# Sequence Changes in a 63-Residue Minibinder Against Integration Host Factor Subunit Beta

Target, integration host factor subunit beta from Amoebophilaceae (possibly one domain of the full protein): MTKSEVILAIARKTGIDKEDVKNTIDELFRVIQDAVIDDHRVHFSGFGSFSKKKRAKKIGRNISTNTAIVVEEHYIPFFKHSKFFAAKIKAAGAT

Starting binder, a 63-residue minibinder: SSIEDFLVFSGFFTKEEAEELVEVLKERAKERFGGEPDEFEVMFLAAMVVSALRRIKERKEKS

## The target site

All structures and binding outcomes described here are computed, not measured. Integration host factor is known as a bacterial protein that binds and bends DNA.

The surface considered here combines helices, strands and loops of the target. Its helices supply nonpolar side chains (Ile10, Val21, Leu28, Val31, Ala35) interspersed with polar and charged ones (Thr14, Asp20, Asn23, Thr24, Glu27, Arg30). Its strands add Val42, His43, Phe44 and Phe47, and its loops add Ile16, His40, Arg41, Ser45 and Gly46. A binder therefore meets greasy patches beside acidic and basic groups.

The starting binder has no trustworthy predicted placement on this surface, so its residues can be located only within its own helices. Each design below is compared with the working design, the best one so far.

## F33A with F44A

Introducing F33A and F44A into the binder is predicted to lower its affinity for the target. Phe33 lies in the binder's helix 2 and Phe44 in its helix 3. Neither the old nor the new side chains have a dependable modelled position against the target. Both mutations replace a large aromatic ring with a single methyl group, so lost nonpolar surface is a plausible cause, but the pair cannot show which ring matters. The working design stays as it is.

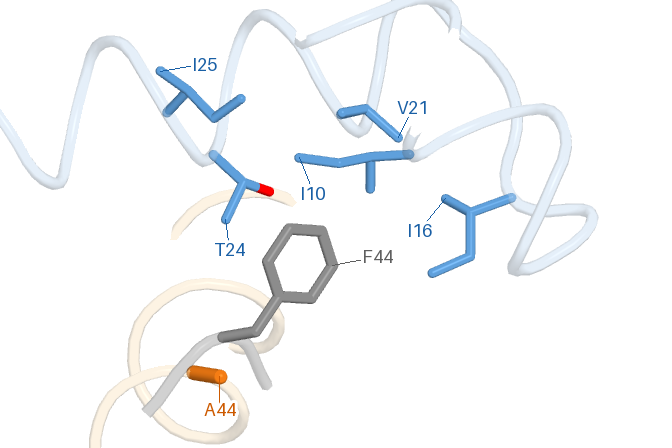
Close-up of F44A, with the old side chain in gray, the new one in orange and target residues Ile10, Ile16, Val21, Thr24 and Ile25 in blue. The close-ups each come from a single predicted structure, whose polar contacts are dashed; only those that persist from model to model count as bonds in the text.

## F44A

The F44A variant is predicted to lose affinity for the target. Here the helix 3 mutation stands alone, so the loss belongs to it, while the contribution of F33A to the previous design remains unknown. The likely inference is that position 44 needs more bulk than alanine offers. With no reliable placement before or after, the model does not reveal whether the ring serves the target contact or the binder's own packing. The mutation is not kept.

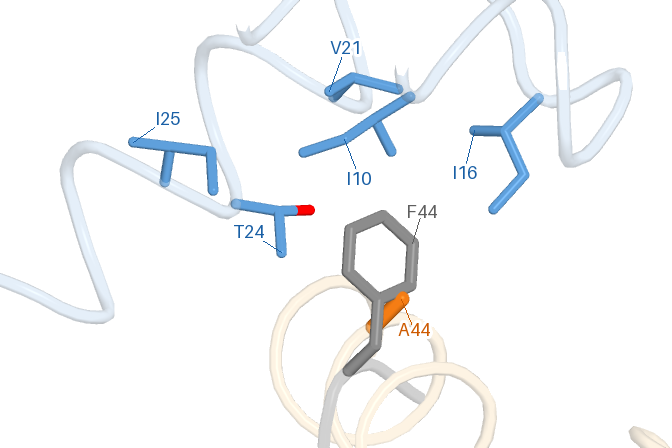
Close-up of F44A, showing target residues Ile10, Ile16, Val21, Thr24 and Ile25.

## F9K with R55K

Given F9K and R55K, the variant is expected to fall short of the working design in binding the target. Phe9 sits in helix 1 and Arg55 in helix 3, and neither has a trusted contact in either version. F9K is the more drastic change, putting a positive charge where a nonpolar ring was, whereas R55K keeps its charge. That makes F9K the likelier source of the loss, though the two are never separated. The working design is unchanged.

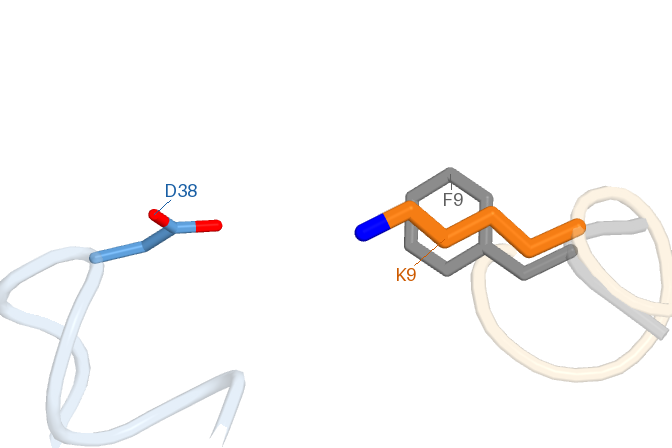
Close-up of F9K, with the old binder laid onto the new pose and target residue Asp38 shown.

## S2A with V50Y

There is reason to expect that S2A and V50Y make binding to the target weaker. S2A, in helix 1, removes a hydroxyl group; V50Y, in helix 3, exchanges a modest nonpolar side chain for a large aromatic one. Lost polarity at one position or excess size at the other could account for the prediction. The interface is not resolved well enough to choose between them, and neither mutation is carried forward.

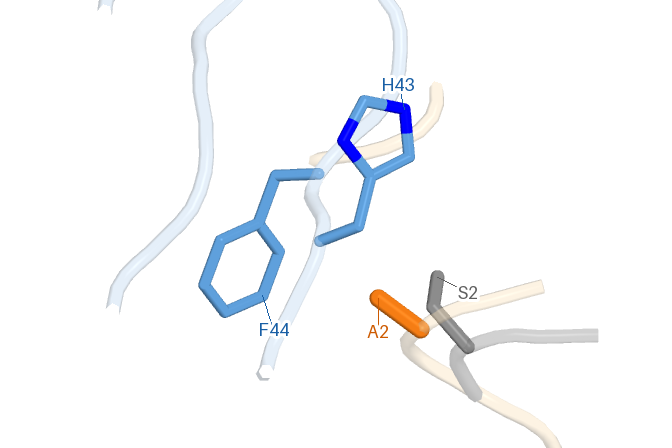
Close-up of S2A, showing target residues His43 and Phe44.

## F44Q with E58M

For the variant carrying F44Q and E58M, the binder is likely looser than the working design, according to the prediction. Both positions are in helix 3. F44Q replaces an aromatic ring with a polar amide, and E58M removes a negative charge. The result agrees with the loss predicted for F44A alone, which suggests that position 44 favors a nonpolar ring, but E58M may contribute too. No contact can be assigned with confidence in either version. The working design stands.

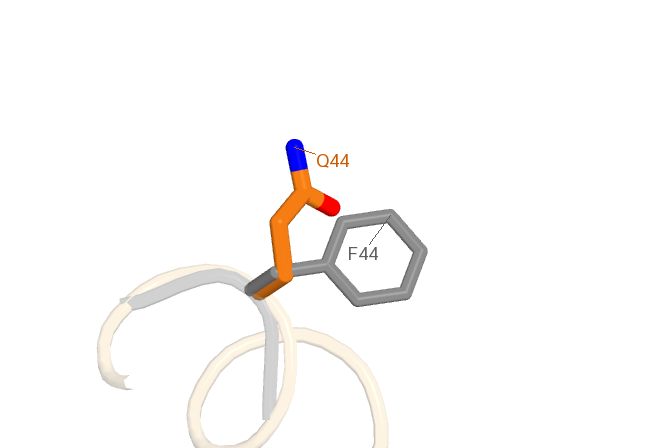
Close-up of F44Q, with the old binder laid onto the new pose and no target residue near enough to be drawn.

## F9M with R54Y

Per the model, F9M and R54Y probably lower affinity for the target. Methionine at position 9 in helix 1 remains nonpolar but lacks the ring; tyrosine at position 54 in helix 3 gives up arginine's positive charge. Either loss could matter, and this pair does not distinguish them. The modelled placement is again too uncertain to supply contacts. Both mutations are dropped.

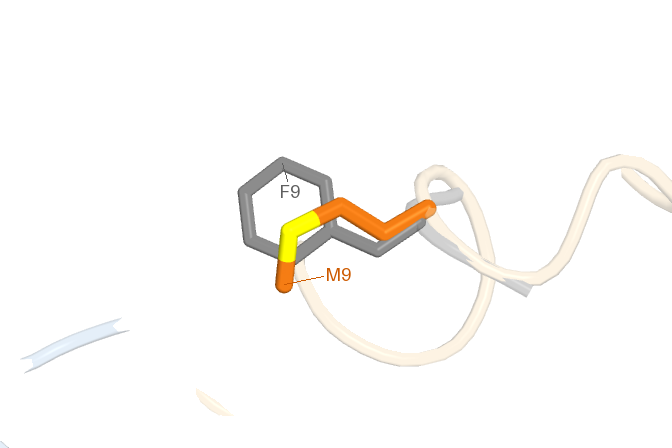
Close-up of F9M, with the old binder laid onto the new pose and no target residue near enough to be drawn.

## E39L

Introducing E39L into the binder is predicted to keep its affinity for the target about the same. Glu39 lies near the start of helix 3. Leucine removes its negative charge and adds nonpolar surface, yet the prediction hardly responds, which suggests that neither property counts for much here. No dependable contact is available to test that reading. Without an improvement, the working design keeps Glu39.

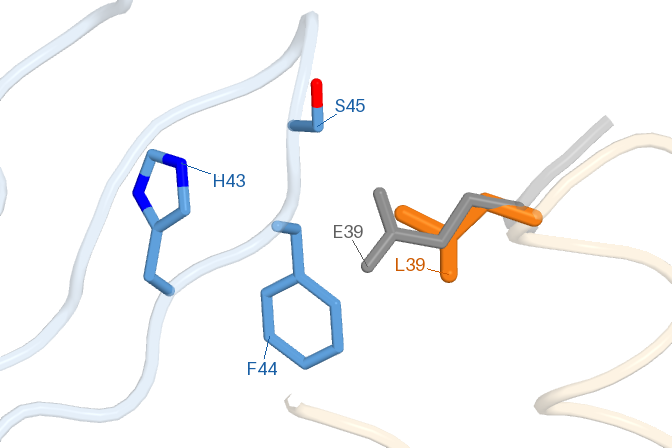
Close-up of E39L, showing target residues His43, Phe44 and Ser45.

## S10A with S51K

The variant with S10A and S51K is predicted to lose affinity for the target. S10A trims a hydroxyl group from helix 1. S51K, in helix 3, turns a small neutral side chain into a long, positively charged one. The second is the larger chemical change, but this design alone cannot assign the loss, and the model gives no firm contacts for either residue. Neither mutation is retained.

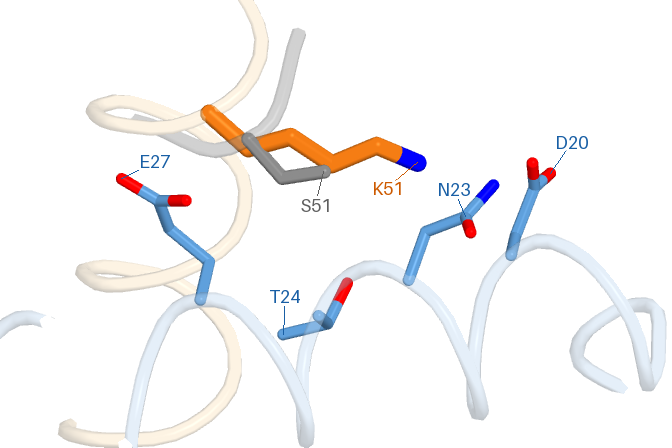
Close-up of S51K, showing target residues Asp20, Asn23, Thr24 and Glu27.

## F44Q with R55K

Given F44Q and R55K, the variant is expected to fall short of the working design in binding the target. Both changes lie in helix 3. R55K preserves a positive charge, while F44Q again puts a polar group in place of the ring. Loss of that ring is the simpler explanation, in line with F44A, although R55K is never tested alone. Contacts remain unresolved, and the working design is kept.

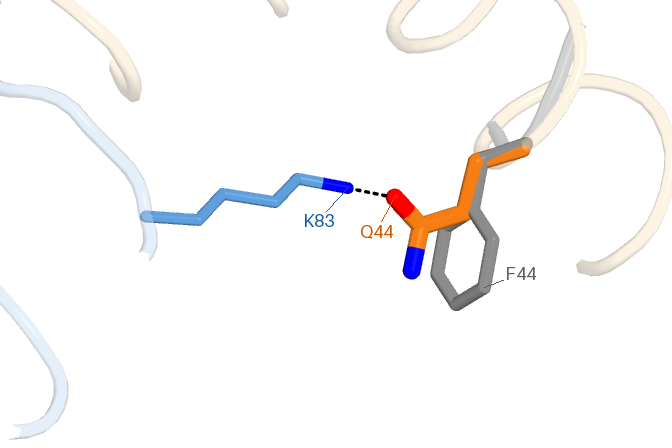
Close-up of F44Q, with the old binder laid onto the new pose and target residue Lys83 shown.

## S51K

There is reason to expect that S51K makes binding to the target weaker. Tested by itself, the mutation is enough to bring a predicted loss, so S10A need not have caused the earlier one, though its own effect stays unknown. Lysine is both longer than serine and charged, and either feature may be unwelcome at this point in helix 3. No settled pose shows what it meets. Ser51 remains.

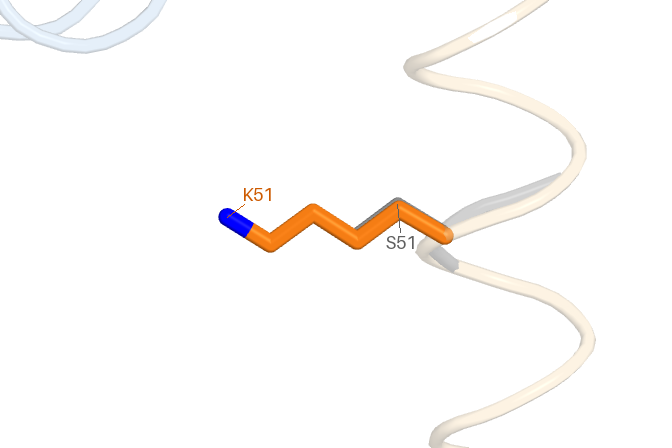
Close-up of S51K, with the old binder laid onto the new pose and no target residue near enough to be drawn.

## F44W

For the F44W variant, the binder is likely looser than the working design, according to the prediction. Tryptophan keeps the aromatic, largely nonpolar character of Phe44 but is bigger. Since alanine also brings a predicted loss, the likely inference is that this helix 3 position is sensitive to size in both directions. The contacts are not defined well enough to confirm it. Phe44 stays in the working design.

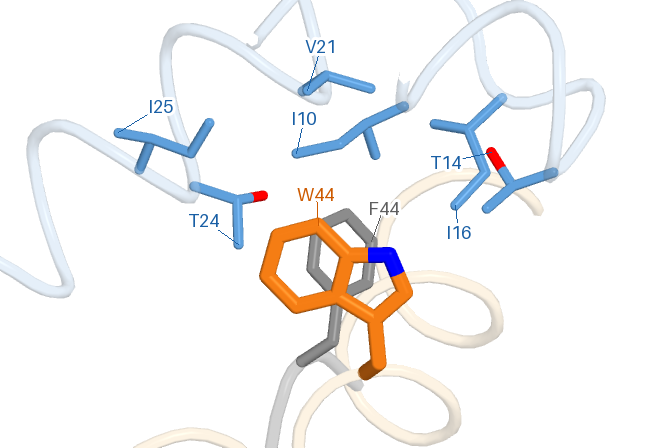
Close-up of F44W, showing target residues Ile10, Thr14, Ile16, Val21, Thr24 and Ile25.

## E39F with R55F

Per the model, E39F and R55F probably do not alter affinity for the target. Both helix 3 mutations replace a charged side chain with a nonpolar ring, one losing a negative charge and the other a positive one. Extra greasy surface seems to bring no net benefit at these positions, although opposing effects could cancel. Neither residue has a reliable contact before or after. The working design is not replaced.

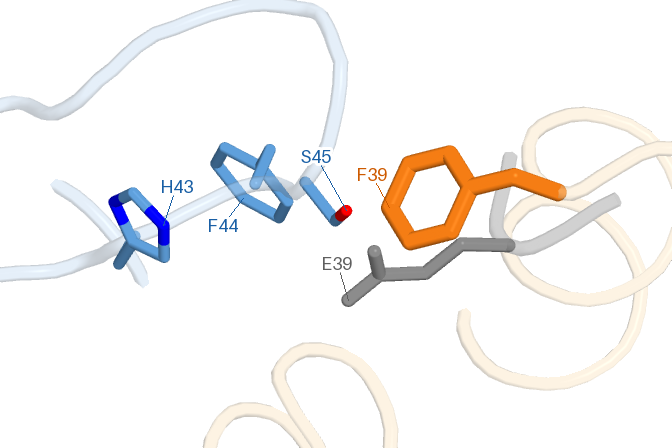
Close-up of E39F, showing target residues His43, Phe44 and Ser45.

## V50S

Introducing V50S into the binder is predicted to raise its affinity for the target by a large margin. The old valine has no trusted contact for comparison, but the new Ser50, in helix 3, hydrogen-bonds to target Glu27 and rests against it in the model. A small polar side chain plausibly suits this acidic neighbor better than a nonpolar one. V50S is carried forward in the new working design.

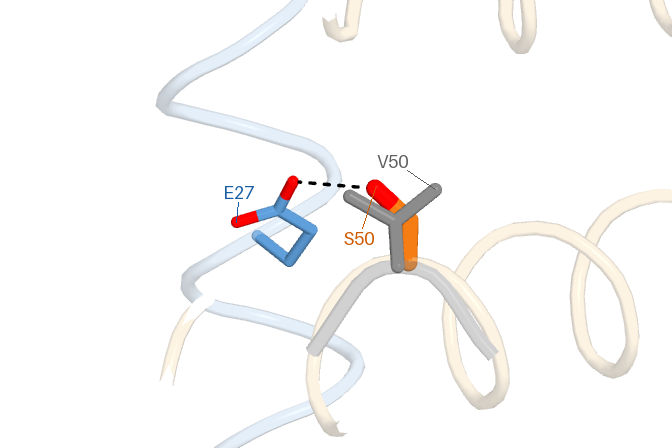
Close-up of V50S, showing target residue Glu27.

## F40Y with M48W

The variant with F40Y and M48W is predicted to gain affinity for the target. At position 40 in helix 3, Phe40 packs against target Phe47, whereas Tyr40 makes only marginal contact with target Ser45, Gly46 and Phe47. At position 48, Met48 covers target Ile16 and Thr24; Trp48 keeps both and adds Asp20. Binder Phe44, meanwhile, loses its contact with target Ile10. The broader reach of the larger Trp48 is a likely reason for the gain, but the mutations are not separated. Both enter the working design.

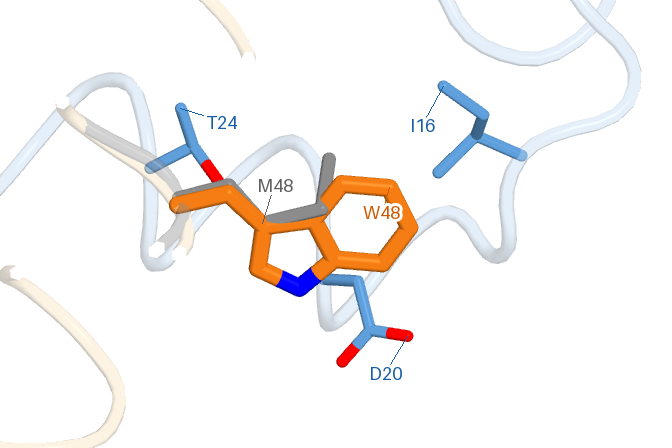
Close-up of M48W, showing target residues Ile16, Asp20 and Thr24.

## S51L

Given S51L, the variant is expected to fall far short of the working design in binding the target. Ser51 in helix 3 sits against target Asn23 and Glu27, both polar. Leucine is larger and nonpolar, and with it the model no longer finds a trustworthy placement. Because the polar but long lysine is also predicted to weaken binding here, excess size is the likeliest shared problem. Ser51 is retained.

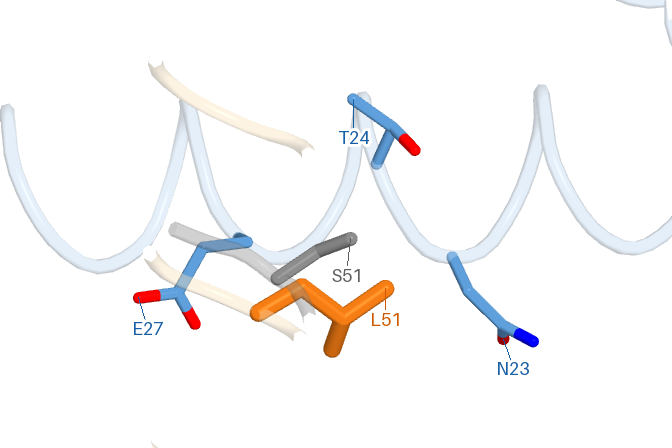
Close-up of S51L, showing target residues Asn23, Thr24 and Glu27.

## I3V with M43I

There is reason to expect that I3V and M43I make binding to the target stronger. In helix 1, neither Ile3 nor Val3 holds a steady target contact. In helix 3, Met43 and Ile43 both pack against target Phe44. Elsewhere, Tyr40 now packs against target Phe47. That added contact may help, but the direct contacts of the two mutated residues do not explain the gain, nor can it be divided between them. Both mutations are carried forward.

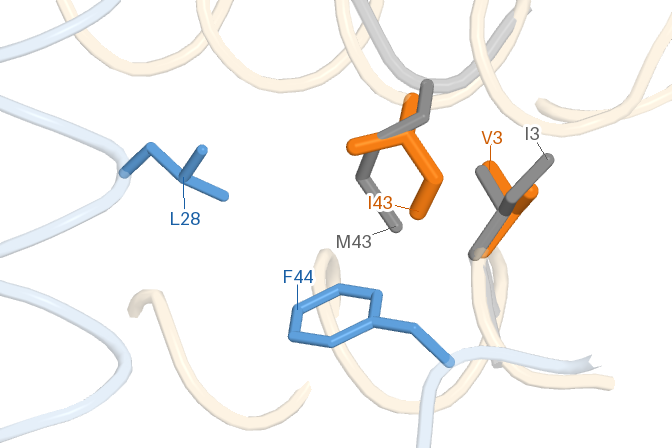
Close-up of M43I and I3V, showing target residues Leu28 and Phe44.

## The overall best design

The best design is the last one, combining V50S, F40Y, M48W, I3V and M43I. It is predicted to bind far better than the starting binder, and its modelled interface is confident.

Final binder: SSVEDFLVFSGFFTKEEAEELVEVLKERAKERFGGEPDEYEVIFLAAWVSSALRRIKERKEKS

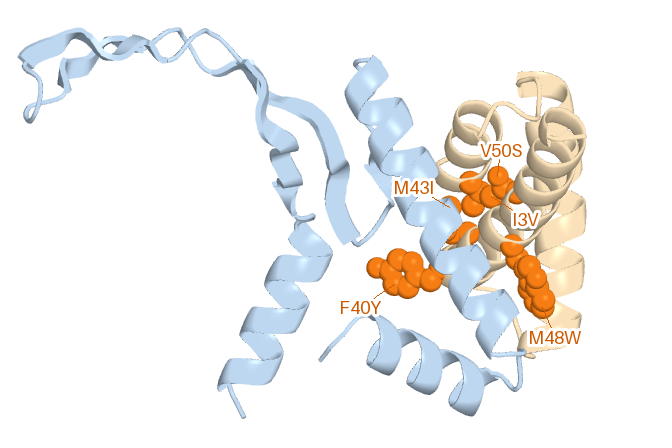
The whole final complex, with the target in pale blue, the binder in pale orange and the side chains that differ from the start as orange spheres.

## What this target wants from a binder

The predictions favor a helix 3 that carries most of the interface, with a nonpolar center and small polar residues beside it. Phe44 is the central anchor, packing against target Ile10, Ile16, Val21 and Thr24. Alanine and tryptophan each weaken predicted binding there on their own, and glutamine does so in two pairs, so a phenylalanine-sized ring is the safest choice. Nearby, a broad aromatic at position 48 appears useful over target Ile16, Asp20 and Thr24, with the caution that M48W arrives together with F40Y.

Positions 50 and 51 face target Glu27 and favor small side chains. Serine at 50 has the clearest support, since V50S alone brings a large predicted gain; the bulky tyrosine there appears only in a losing pair. At 51, both lysine and leucine are predicted to do harm, so long or bulky replacements are best avoided. Further along the helix, Arg54 forms a salt bridge with target Glu27, despite lying near the like-charged Arg30, and Glu58 forms one with Arg30. Keeping those charges is sensible, though R54Y and E58M are tested only in company.

Helices 1 and 2 complete the nonpolar cover. Phe6 packs on target Leu28 and Val31, Phe9 on Ala35, His40 and Val42, and Phe33 on Thr14 and Ile16. Replacing Phe9 with lysine or methionine accompanies predicted losses, always beside a second mutation, so an aromatic ring there is favored rather than proven. The side chain of Ser2 hydrogen-bonds to the backbone of target His43 and Ser45, a reason to keep a small polar residue, though S2A too is tested only in a pair.

Position 39 is more forgiving: leucine alone leaves predicted affinity about the same, and so does phenylalanine paired with R55F. Added greasy surface there offers no evident reward. For this target, the predictions favor matching size and polarity to each local contact over simply making the binder more hydrophobic.